# Fitting an antibody to the strands and loops of a TIGR04076 protein

The surface this binder covers is a patch of β-strands flanked by loops, with exposed hydrophobic side chains set among charged ones. It belongs to a bacterial TIGR04076 family protein, and the binder is an antibody Fv.

Target sequence: MAVTFPKIGNQVIAKVIGMQNDCTIGMKVGDEFELSVHQCGNFCGYFYHNLFNWVTTLQFGGTFPLFENPDIQVWDCPNAKNRVQVELKRIKR

Starting design: VH: EVQLVQSGAEVKKPGASVKVSCKASGYTFIGYVIHWVRQAPGQGLEWIGYINTLQDITTYRRKFQGRVTMTADTSTSTVYMELSSLRSEDTAVYYCARGSRPGNSYTAFDYWGQGTLVTVSS VL: DVQVTQSPSSLSASVGDRVTITCRSSQSLKLDESTYLLSWYLHKPGKAPQLLIYEASKRASGVPDRFSGSGSGTDFTLTISSLQPEDFATYYCQQNISLPLTFGQGTKVEIK

Here is the predicted structure of the unmutated complex.
């Protein structure tokens, strides 16, 4: 039996947009991951944990007013050594 | 209109420190990344590092690690770059520049300060 | 570190000439199928650098359409279709994909 994930709210895509040093788990610039409150796929668990509130916010229609485009946020990996950044983009279903 | 206005020229002795300011106006200061770049006489542009003004995250080019400190004062919309243990090869024009997208450290620099000449001479 | 190298280091040209400057990266600058993280700047002595092109091919706000960027992967080109008197300057490419962010050594465009 395979698990399935509900398609509720907006789709959220994380794209790796840059780094200083190699990501600990080997994510590469340009890699994309579908994130939701139910799953992170092969995305880094530590990074996902740090992003969870923002994934929830984007998935369910919230905004953070310091980002000019309300559908886009940019966040750093909590591992400061590597400076991996992702762009979170919500896509309405 | 977006503006970055830097402090005036400085003359320093070797071993001293310099602190250059960069006052931002015309946009929402918090959330943008501010980079510092220098140009020594007859040389190209050299990236020094950045400060993310939302998270107060700094990253410095390795050759400057330990000598450079970047800070932000959100109440005055000002970033600072302090370079210590100055040498003659630190003589350069120092620029602050804004990354074009909030939070994003991997972007072009759409607005630049006017530059601050720092001269280090014995 | 990702290095970017410009060619030529300098050139002489007349008003009205078509000018081409190349920038080669030591690693791919590809973010995705439509986006390459390469920027071009114009810099005149005594003035701040000015952004011309971002993401390899997109013109910055207020930049005349005689400036265009092209390229992919590791090879990029800035083209000035008809050089104007105000275009005599030094041009820099910059990669924006990896820290440290790095600039090309510059290309000085001089009046013939």
């Amino acid at each position: 039996m395979a698990v399935t994930f509900p398609k509720i709210g907006n789709q959220v895509i994380a794209k790796v947009i840059g780094m200083q040093n190699d990501c600990t788990i080997g994510m590469k610039v340009g890699d994309e991951f579908e994130l939701s409150v139910h799953q992170c796929g092969n995305f880094c668990g530590y990074f996902y944990h740090n992003l969870f509130n923002w994934v929830t916010t984007l998935q369910f229609g919230g905004t953070f007013p310091l980002f000019e485009n309300p559908d886009i946020q940019v966040w750093d990996c909590p591992n400061a050594k590597n400076r991996v950044q992702v762009e979170l983009k919500r896509i309405k279903r | 209109e977006v503006q970055l206005v830097q402090s005036g020229a400085e003359v320093k002795k070797p071993g001293a420190s310099v602190k250059v300011s960069c006052k931002a106006s015309g946009y929402t200061f918090i959330g943008y990344v501010i980079h510092w770049v220098r140009q020594a006489p007859g040389q190209g542009l050299e990236w020094i590092g950045y400060i993310n003004t939302l998270q107060d995250i700094t990253t410095y080019r390795r050759k400057f690690q330990g000598r450079v400190t970047m800070t932000a004062d959100t109440s005055t919309s000002t970033v600072y770059m302090e370079l210590s243990s100055l040498r003659s090869e630190d003589t350069a024009v120092y620029y602050c520049a804004r990354g074009s997208r909030p939070g994003n450290s991997y972007t072009a620099f759409d607005y630049w300060g006017q530059g601050t000449l720092v001269t280090v001479s014995s | 570190d990702v290095q970017v190298t410009q060619s030529p280091s300098s050139l002489s040209a007349s008003v009205g000439d078509r000018v081409t400057i190349t920038c080669r990266s030591s690693q791919s600058l590809k973010l995705d199928e439509s986006t390459y993280l390469l920027s071009w700047y114009l810099h005149k002595p005594g003035k701040a650098p000015q952004l011309l092109i971002y993401e390899a091919s997109k013109r910055a706000s207020g930049v005349p359409d005689r400036f265009s960027g092209s390229g992919s992967g590791t090879d990029f080109t800035l083209t000035i279709s008809s050089l104007q008197p105000e275009d005599f300057a030094t041009y820099y490419c910059q990669q924006n994909i990896s820290l440290p962010l790095t600039f090309g050594q510059g290309t000085k465009v001089e009046i013939k």

Nothing here has been measured at the bench: all structures and effects on binding are a model's predictions. Each round mutates the best design so far, the incumbent. Binder residues are labelled VH or VL, and unlabelled residues belong to the target. Numbering runs sequentially along each chain rather than following an antibody scheme.

## Around Met19 and Lys15

Round 1, VH Tyr106→Trp + VL Ile97→Tyr, badly underperforms the starting design in silico. VH Tyr106 lies against Gly18, Met19 and Gln85 and hydrogen-bonds to the backbone of Met19 and Arg83, while VL Ile97 rests on Val29. The larger rings may crowd these sites, but the variant cannot be placed reliably.

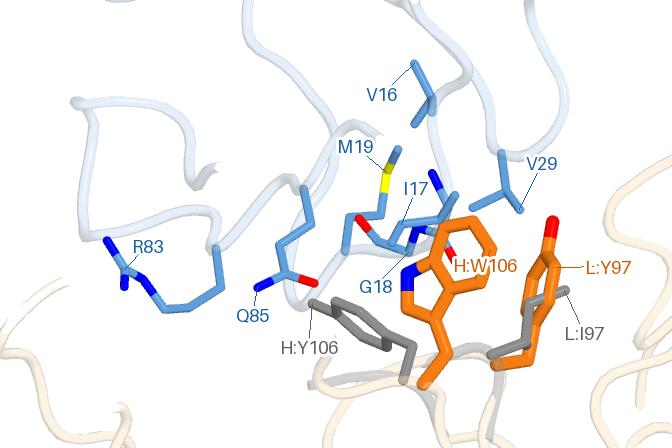
VH Tyr106→Trp + VL Ile97→Tyr overlaid on the earlier pose near Met19, Val29 and Gln85, with old side chains gray, new ones orange and target residues blue. In every panel, a dashed line is a polar contact in that particular model; the text goes by what most predictions agree on, which may be fewer bonds.

Round 2 tries VH Thr107→Ser + VL Leu99→Phe, and predicted affinity is lower. Neither side chain at VH 107 steadily touches the target. VL Leu99 contacts Gln20 and Arg83 and shares a backbone hydrogen bond with Met19. Phenylalanine keeps only Gln20, suggesting that a rigid ring fits less well.

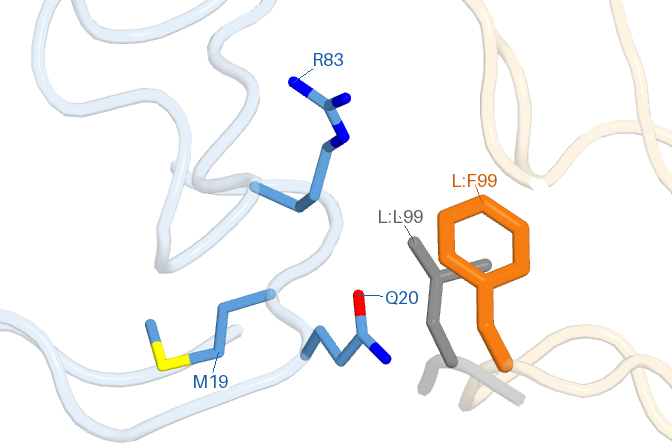
VL Leu99→Phe beside Met19, Gln20 and Arg83.

In round 3, VL Asp32→Lys + VL Leu99→Val is predicted to bind far more weakly. VL Asp32 forms a salt bridge with Lys15, so lysine probably turns attraction into repulsion, while valine shortens the reach toward Gln20 and Arg83. No dependable pose emerges to check either idea.

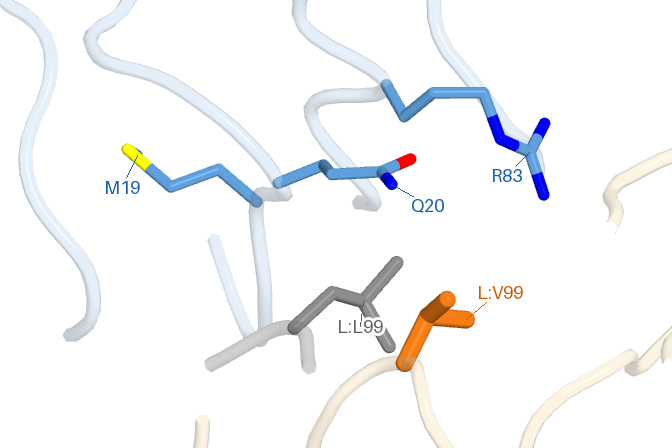
VL Leu99→Val beside Met19, Gln20 and Arg83.

## From Trp75 across Gln85 to Met19

VH Gln55→Val, alone in round 4, sharply lowers predicted affinity. The glutamine lies against Trp75, which a short, branched valine may be unable to reach. The variant's own position on the target is uncertain.

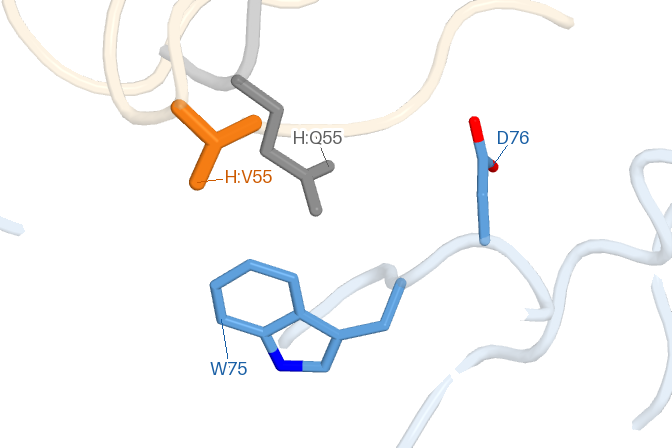
VH Gln55→Val near Trp75 and Asp76.

Round 5 pairs VH Ser105→Asp + VL Leu37→Ile and underperforms heavily in silico. The serine hydrogen-bonds to Gln85 through both backbone and side chain, whereas the leucine only grazes Ile17. A charge beside Gln85 may be costly to bury, though there is no trustworthy pose to show it.

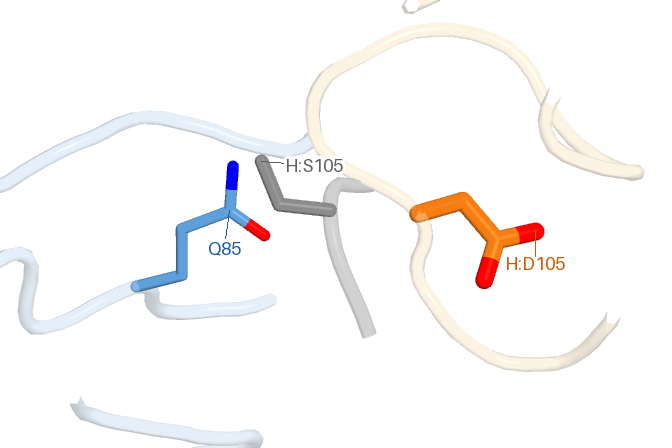
VH Ser105→Asp overlaid on the earlier pose beside Gln85.

With VH Tyr106→Met + VL Leu37→Ile in round 6, predicted binding is much weaker. Methionine gives up the flat ring lying over Gly18 and Met19, and the complex becomes uncertain. The VL mutation is shared with round 5 and could contribute to both results.

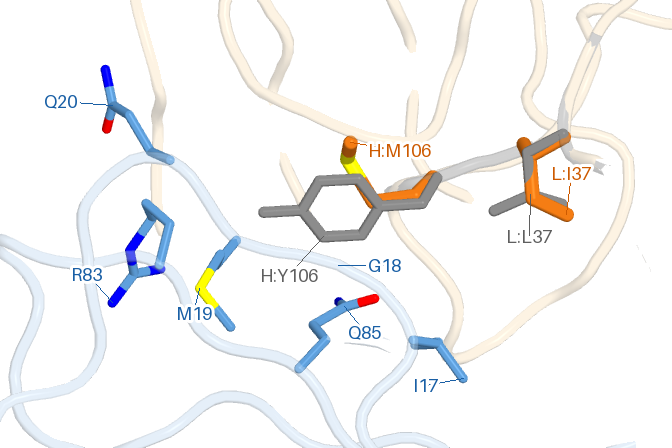
VH Tyr106→Met + VL Leu37→Ile overlaid on the earlier pose near Ile17, Met19 and Gln85.

Round 7, VL Ser98→Ala + VL Leu99→Tyr, has far lower predicted affinity. Both original residues hydrogen-bond to the Met19 backbone. Removing a hydroxyl and adding a bulky neighbour plausibly disturbs that attachment, and the model finds no convincing alternative.

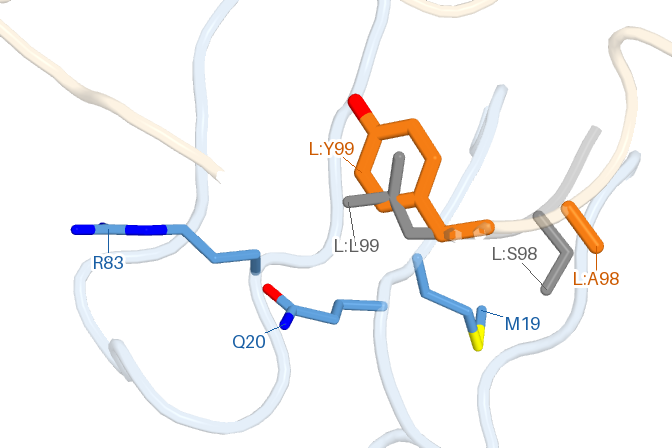
VL Ser98→Ala + VL Leu99→Tyr beside Met19, Gln20 and Arg83.

## The Leu66 and Gln20 loops

Round 8 makes VH Gly31→Ala, which outperforms the starting design in silico and becomes the incumbent. Glycine has no steady contact, while alanine brushes Leu66. Nearby, VH Tyr32 settles against Glu68, VH Leu54 reaches Phe67, and VH Gln55 hydrogen-bonds to the Asp76 backbone. The methyl may help as much by steadying its loop as by touching the target.

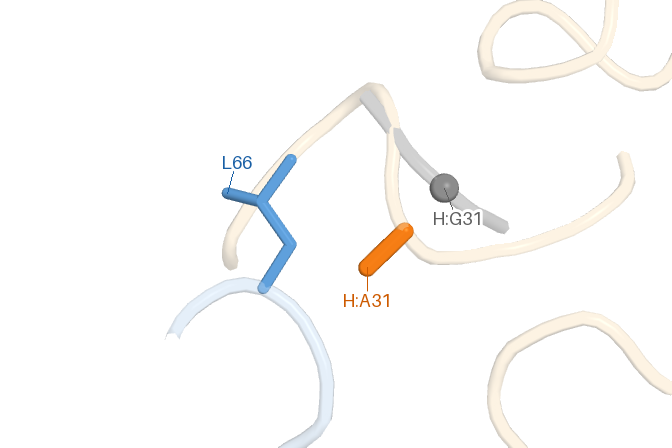
VH Gly31→Ala next to Leu66.

Predicted affinity falls steeply with VH Tyr32→Lys + VH Tyr106→His in round 9. VH Tyr32 contacts and hydrogen-bonds to Glu68. Lysine could in principle pair with that acid, but the smaller, more polar histidine may cover Gly18 and Met19 poorly. The new contacts cannot be assigned with confidence.

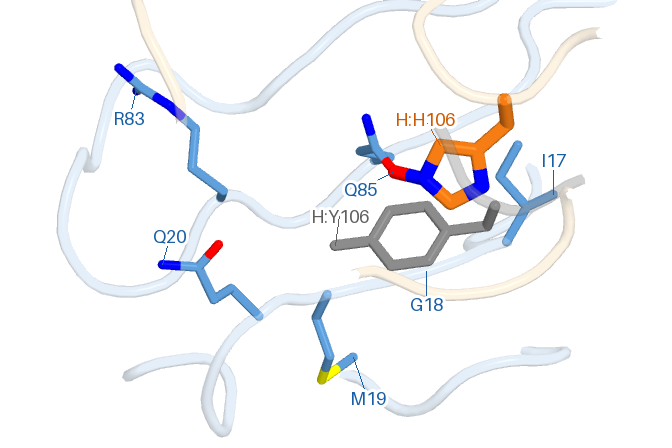
VH Tyr106→His among Gly18, Met19, Arg83 and Gln85.

In round 10, VH Gly103→Leu + VL Ser98→Arg is predicted to bind more tightly, and both mutations carry forward. Leucine keeps glycine's backbone hydrogen bond to Gln85 and adds contacts with the hydrophobic Leu66, Phe67 and Trp75. Arginine trades serine's bond to the Met19 backbone for one to the Gln20 backbone, lies along both residues and forms a salt bridge with Asp22. Either change could explain the gain, which comes despite VH Leu54 leaving Phe64 and Phe67.

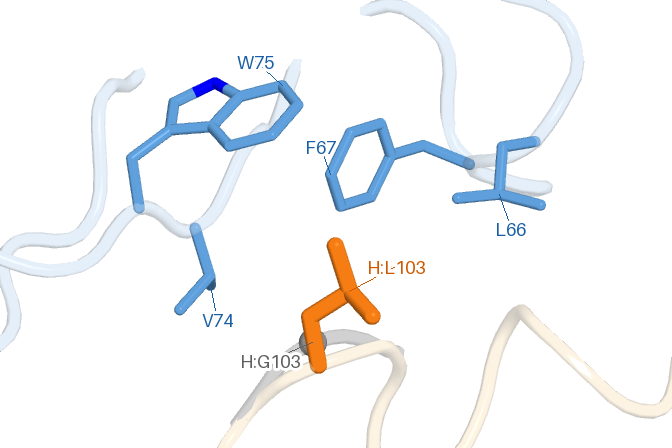
VH Gly103→Leu among Leu66, Phe67, Val74 and Trp75.

## The strands beneath CDR-H3

Round 11 brings VH Ser105→Val + VH Tyr106→Phe, which outperforms the incumbent in silico and replaces it. Valine keeps the backbone bond to Gln85 and exchanges the side-chain bond for packing. Phenylalanine loses tyrosine's hydrogen bonds but still covers Gly18, Met19 and Gln85, now with Ile17 as well. At least alongside valine, the ring seems to matter more than its hydroxyl.

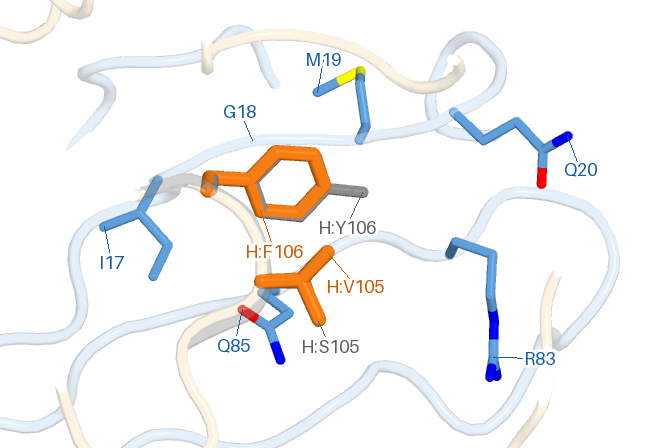
VH Ser105→Val + VH Tyr106→Phe near Ile17, Gly18, Met19 and Gln85.

For VH Tyr50→Leu + VH Asn104→Leu, round 12 predicts weaker binding. At VH 104, leucine adds Ile17 to the existing Val74 contact, and VH Arg101 gains a salt bridge with Glu87. However, VH 50 loses its faint contact with Asp76, VH Gln55 leaves Trp75, and VL Ile97 loses its backbone bond to Met19. These losses may outweigh the gains.

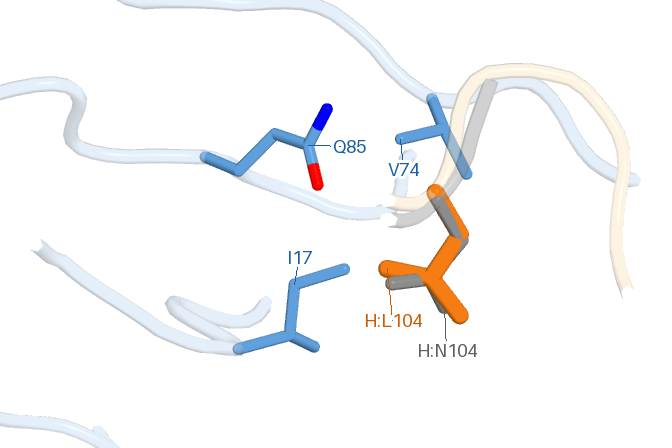
VH Asn104→Leu near Ile17, Val74 and Gln85.

## The flanks at CDR-H1 and VL

Round 13, VH Tyr32→Arg + VL Leu99→Arg, underperforms by a wide margin in silico. VH Arg32 turns a light touch on Glu68 into a salt bridge. VL Arg99, though, loses Arg83 and the Met19 backbone bond, and VL Ile97 also lets go of Met19. A positive charge near Arg83 may be unsettling the loop.

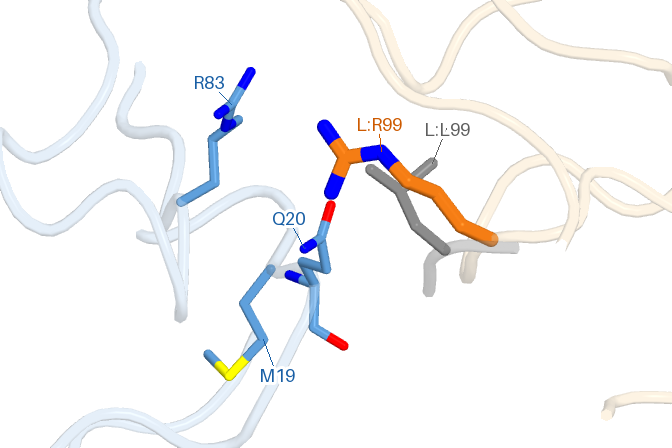
VL Leu99→Arg beside Met19, Gln20 and Arg83.

VH Ala31→Gly + VL Leu31→Phe lowers predicted affinity in round 14. Phenylalanine meets Lys15 and Ile17 just as leucine does, but VH 31 and VH Ile30 both lose Leu66, and VH Gln55 loses Trp75. Given round 8, the return to glycine is the likelier cause.

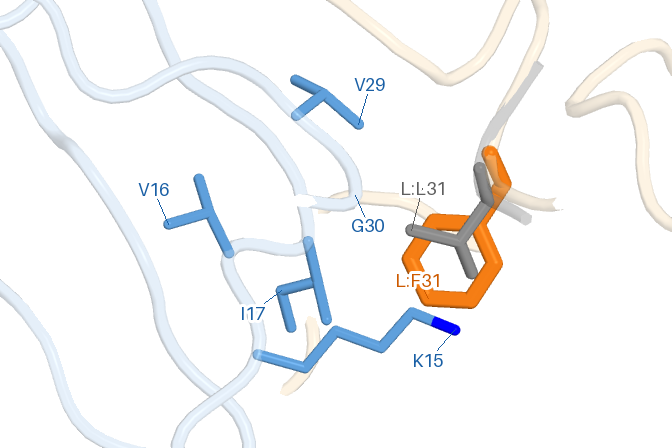
VL Leu31→Phe near Lys15, Ile17 and Val29.

Round 15 tests VL Ile97→Met, leaving predicted affinity about the same and the incumbent in place. Methionine preserves the Val29 contact and the Met19 backbone bond, although VL Arg98 loses its bond to Gln20. Either hydrophobic side chain seems to serve.

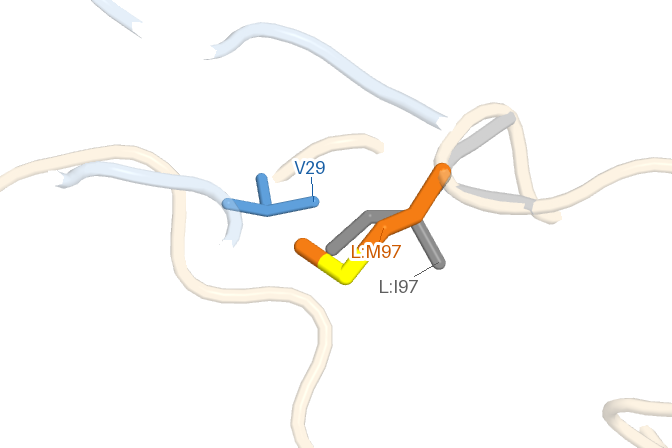
VL Ile97→Met next to Val29.

## VH between Gln85 and Leu66

In round 16, VH Val105→Leu roughly ties in silico and is not kept. Leucine retains the Gln85 interactions and reaches Arg83, which also gains a hydrogen bond from VH Tyr50. Losing the contact between VH Gln55 and Trp75 may offset this.

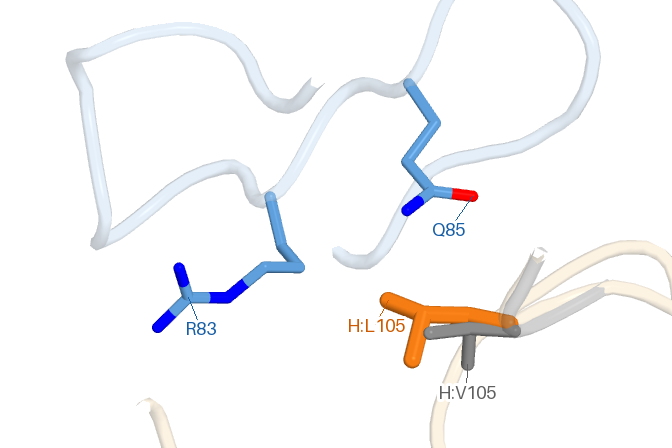
VH Val105→Leu beside Arg83 and Gln85.

VH Ile30→Met makes little difference to predicted binding in round 17, so isoleucine stays. Methionine only skims Leu66, where isoleucine sits closely, but VH Ala31 picks up Phe67, perhaps in compensation.

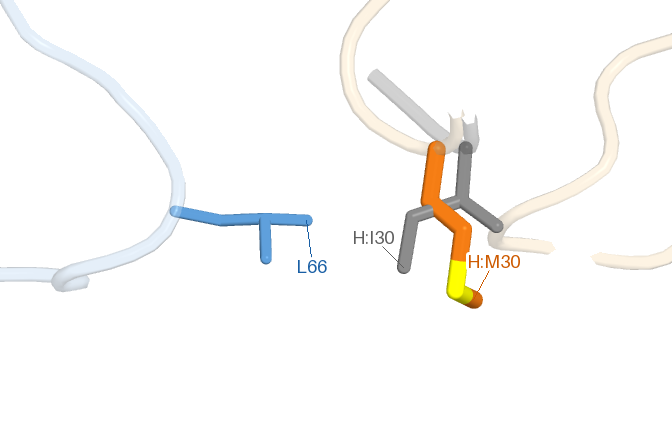
VH Ile30→Met next to Leu66.

Round 18 combines VH Leu54→Phe + VH Asn104→Arg, and predicted affinity is higher, so both are kept. Where leucine contacts Leu66, phenylalanine spans Phe64, Leu66 and Trp75. Arginine retains Val74 and adds Ile17, as leucine does in round 12, but also forms its own salt bridge with Glu87. Both look chemically well matched, and their contributions cannot be separated.

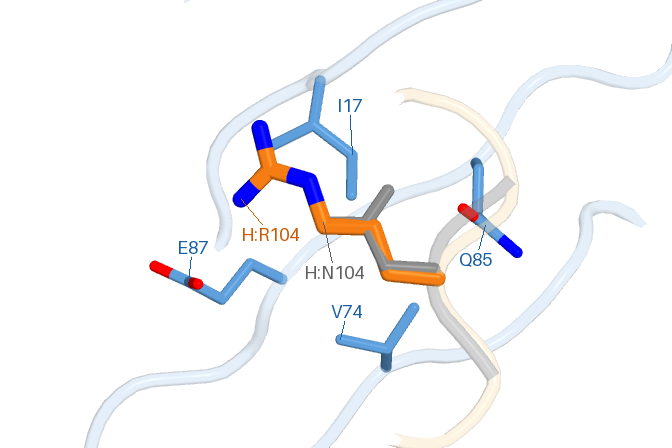
VH Asn104→Arg among Ile17, Val74, Gln85 and Glu87.

## The whole interface

The best design carries VH Gly31→Ala + Leu54→Phe + Gly103→Leu + Asn104→Arg + Ser105→Val + Tyr106→Phe, together with VL Ser98→Arg. Its interface is modelled with confidence, and it is predicted to bind far more tightly than the start.

Final design: VH: EVQLVQSGAEVKKPGASVKVSCKASGYTFIAYVIHWVRQAPGQGLEWIGYINTFQDITTYRRKFQGRVTMTADTSTSTVYMELSSLRSEDTAVYYCARGSRPLRVFTAFDYWGQGTLVTVSS VL: DVQVTQSPSSLSASVGDRVTITCRSSQSLKLDESTYLLSWYLHKPGKAPQLLIYEASKRASGVPDRFSGSGSGTDFTLTISSLQPEDFATYYCQQNIRLPLTFGQGTKVEIK

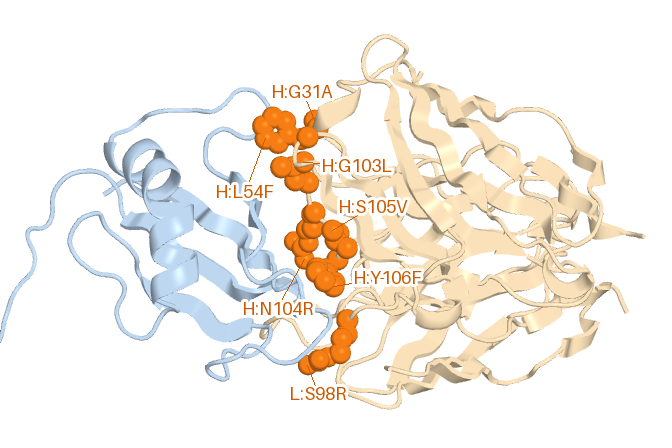
The final complex, with the target pale blue, the binder pale orange and side chains that differ from the start as orange spheres.

The predictions favor hydrophobic cover over Phe64, Leu66, Phe67 and Trp75, supplied by VH Ala31, VH Phe54 and VH Leu103, with VH Gln55 retained against Trp75. Along the strands, they favor backbone hydrogen bonds to Gln85, valine or leucine at VH 105, and a six-membered aromatic ring at VH 106. Around these, they favor complementary charges: VL Asp32 for Lys15, VL Arg98 for Asp22 and VH Arg104 for Glu87. VH 30 and VL 97 accept either isoleucine or methionine.

They disfavor valine at VH 55. On the less direct evidence of paired mutations, they also disfavor replacing VL Leu99, reversing the charge at VL 32, aspartate at VH 105, isoleucine at VL 37, and tryptophan, methionine or histidine at VH 106. Designs that add a salt bridge come out ahead only when the VL backbone also keeps its hold on Met19.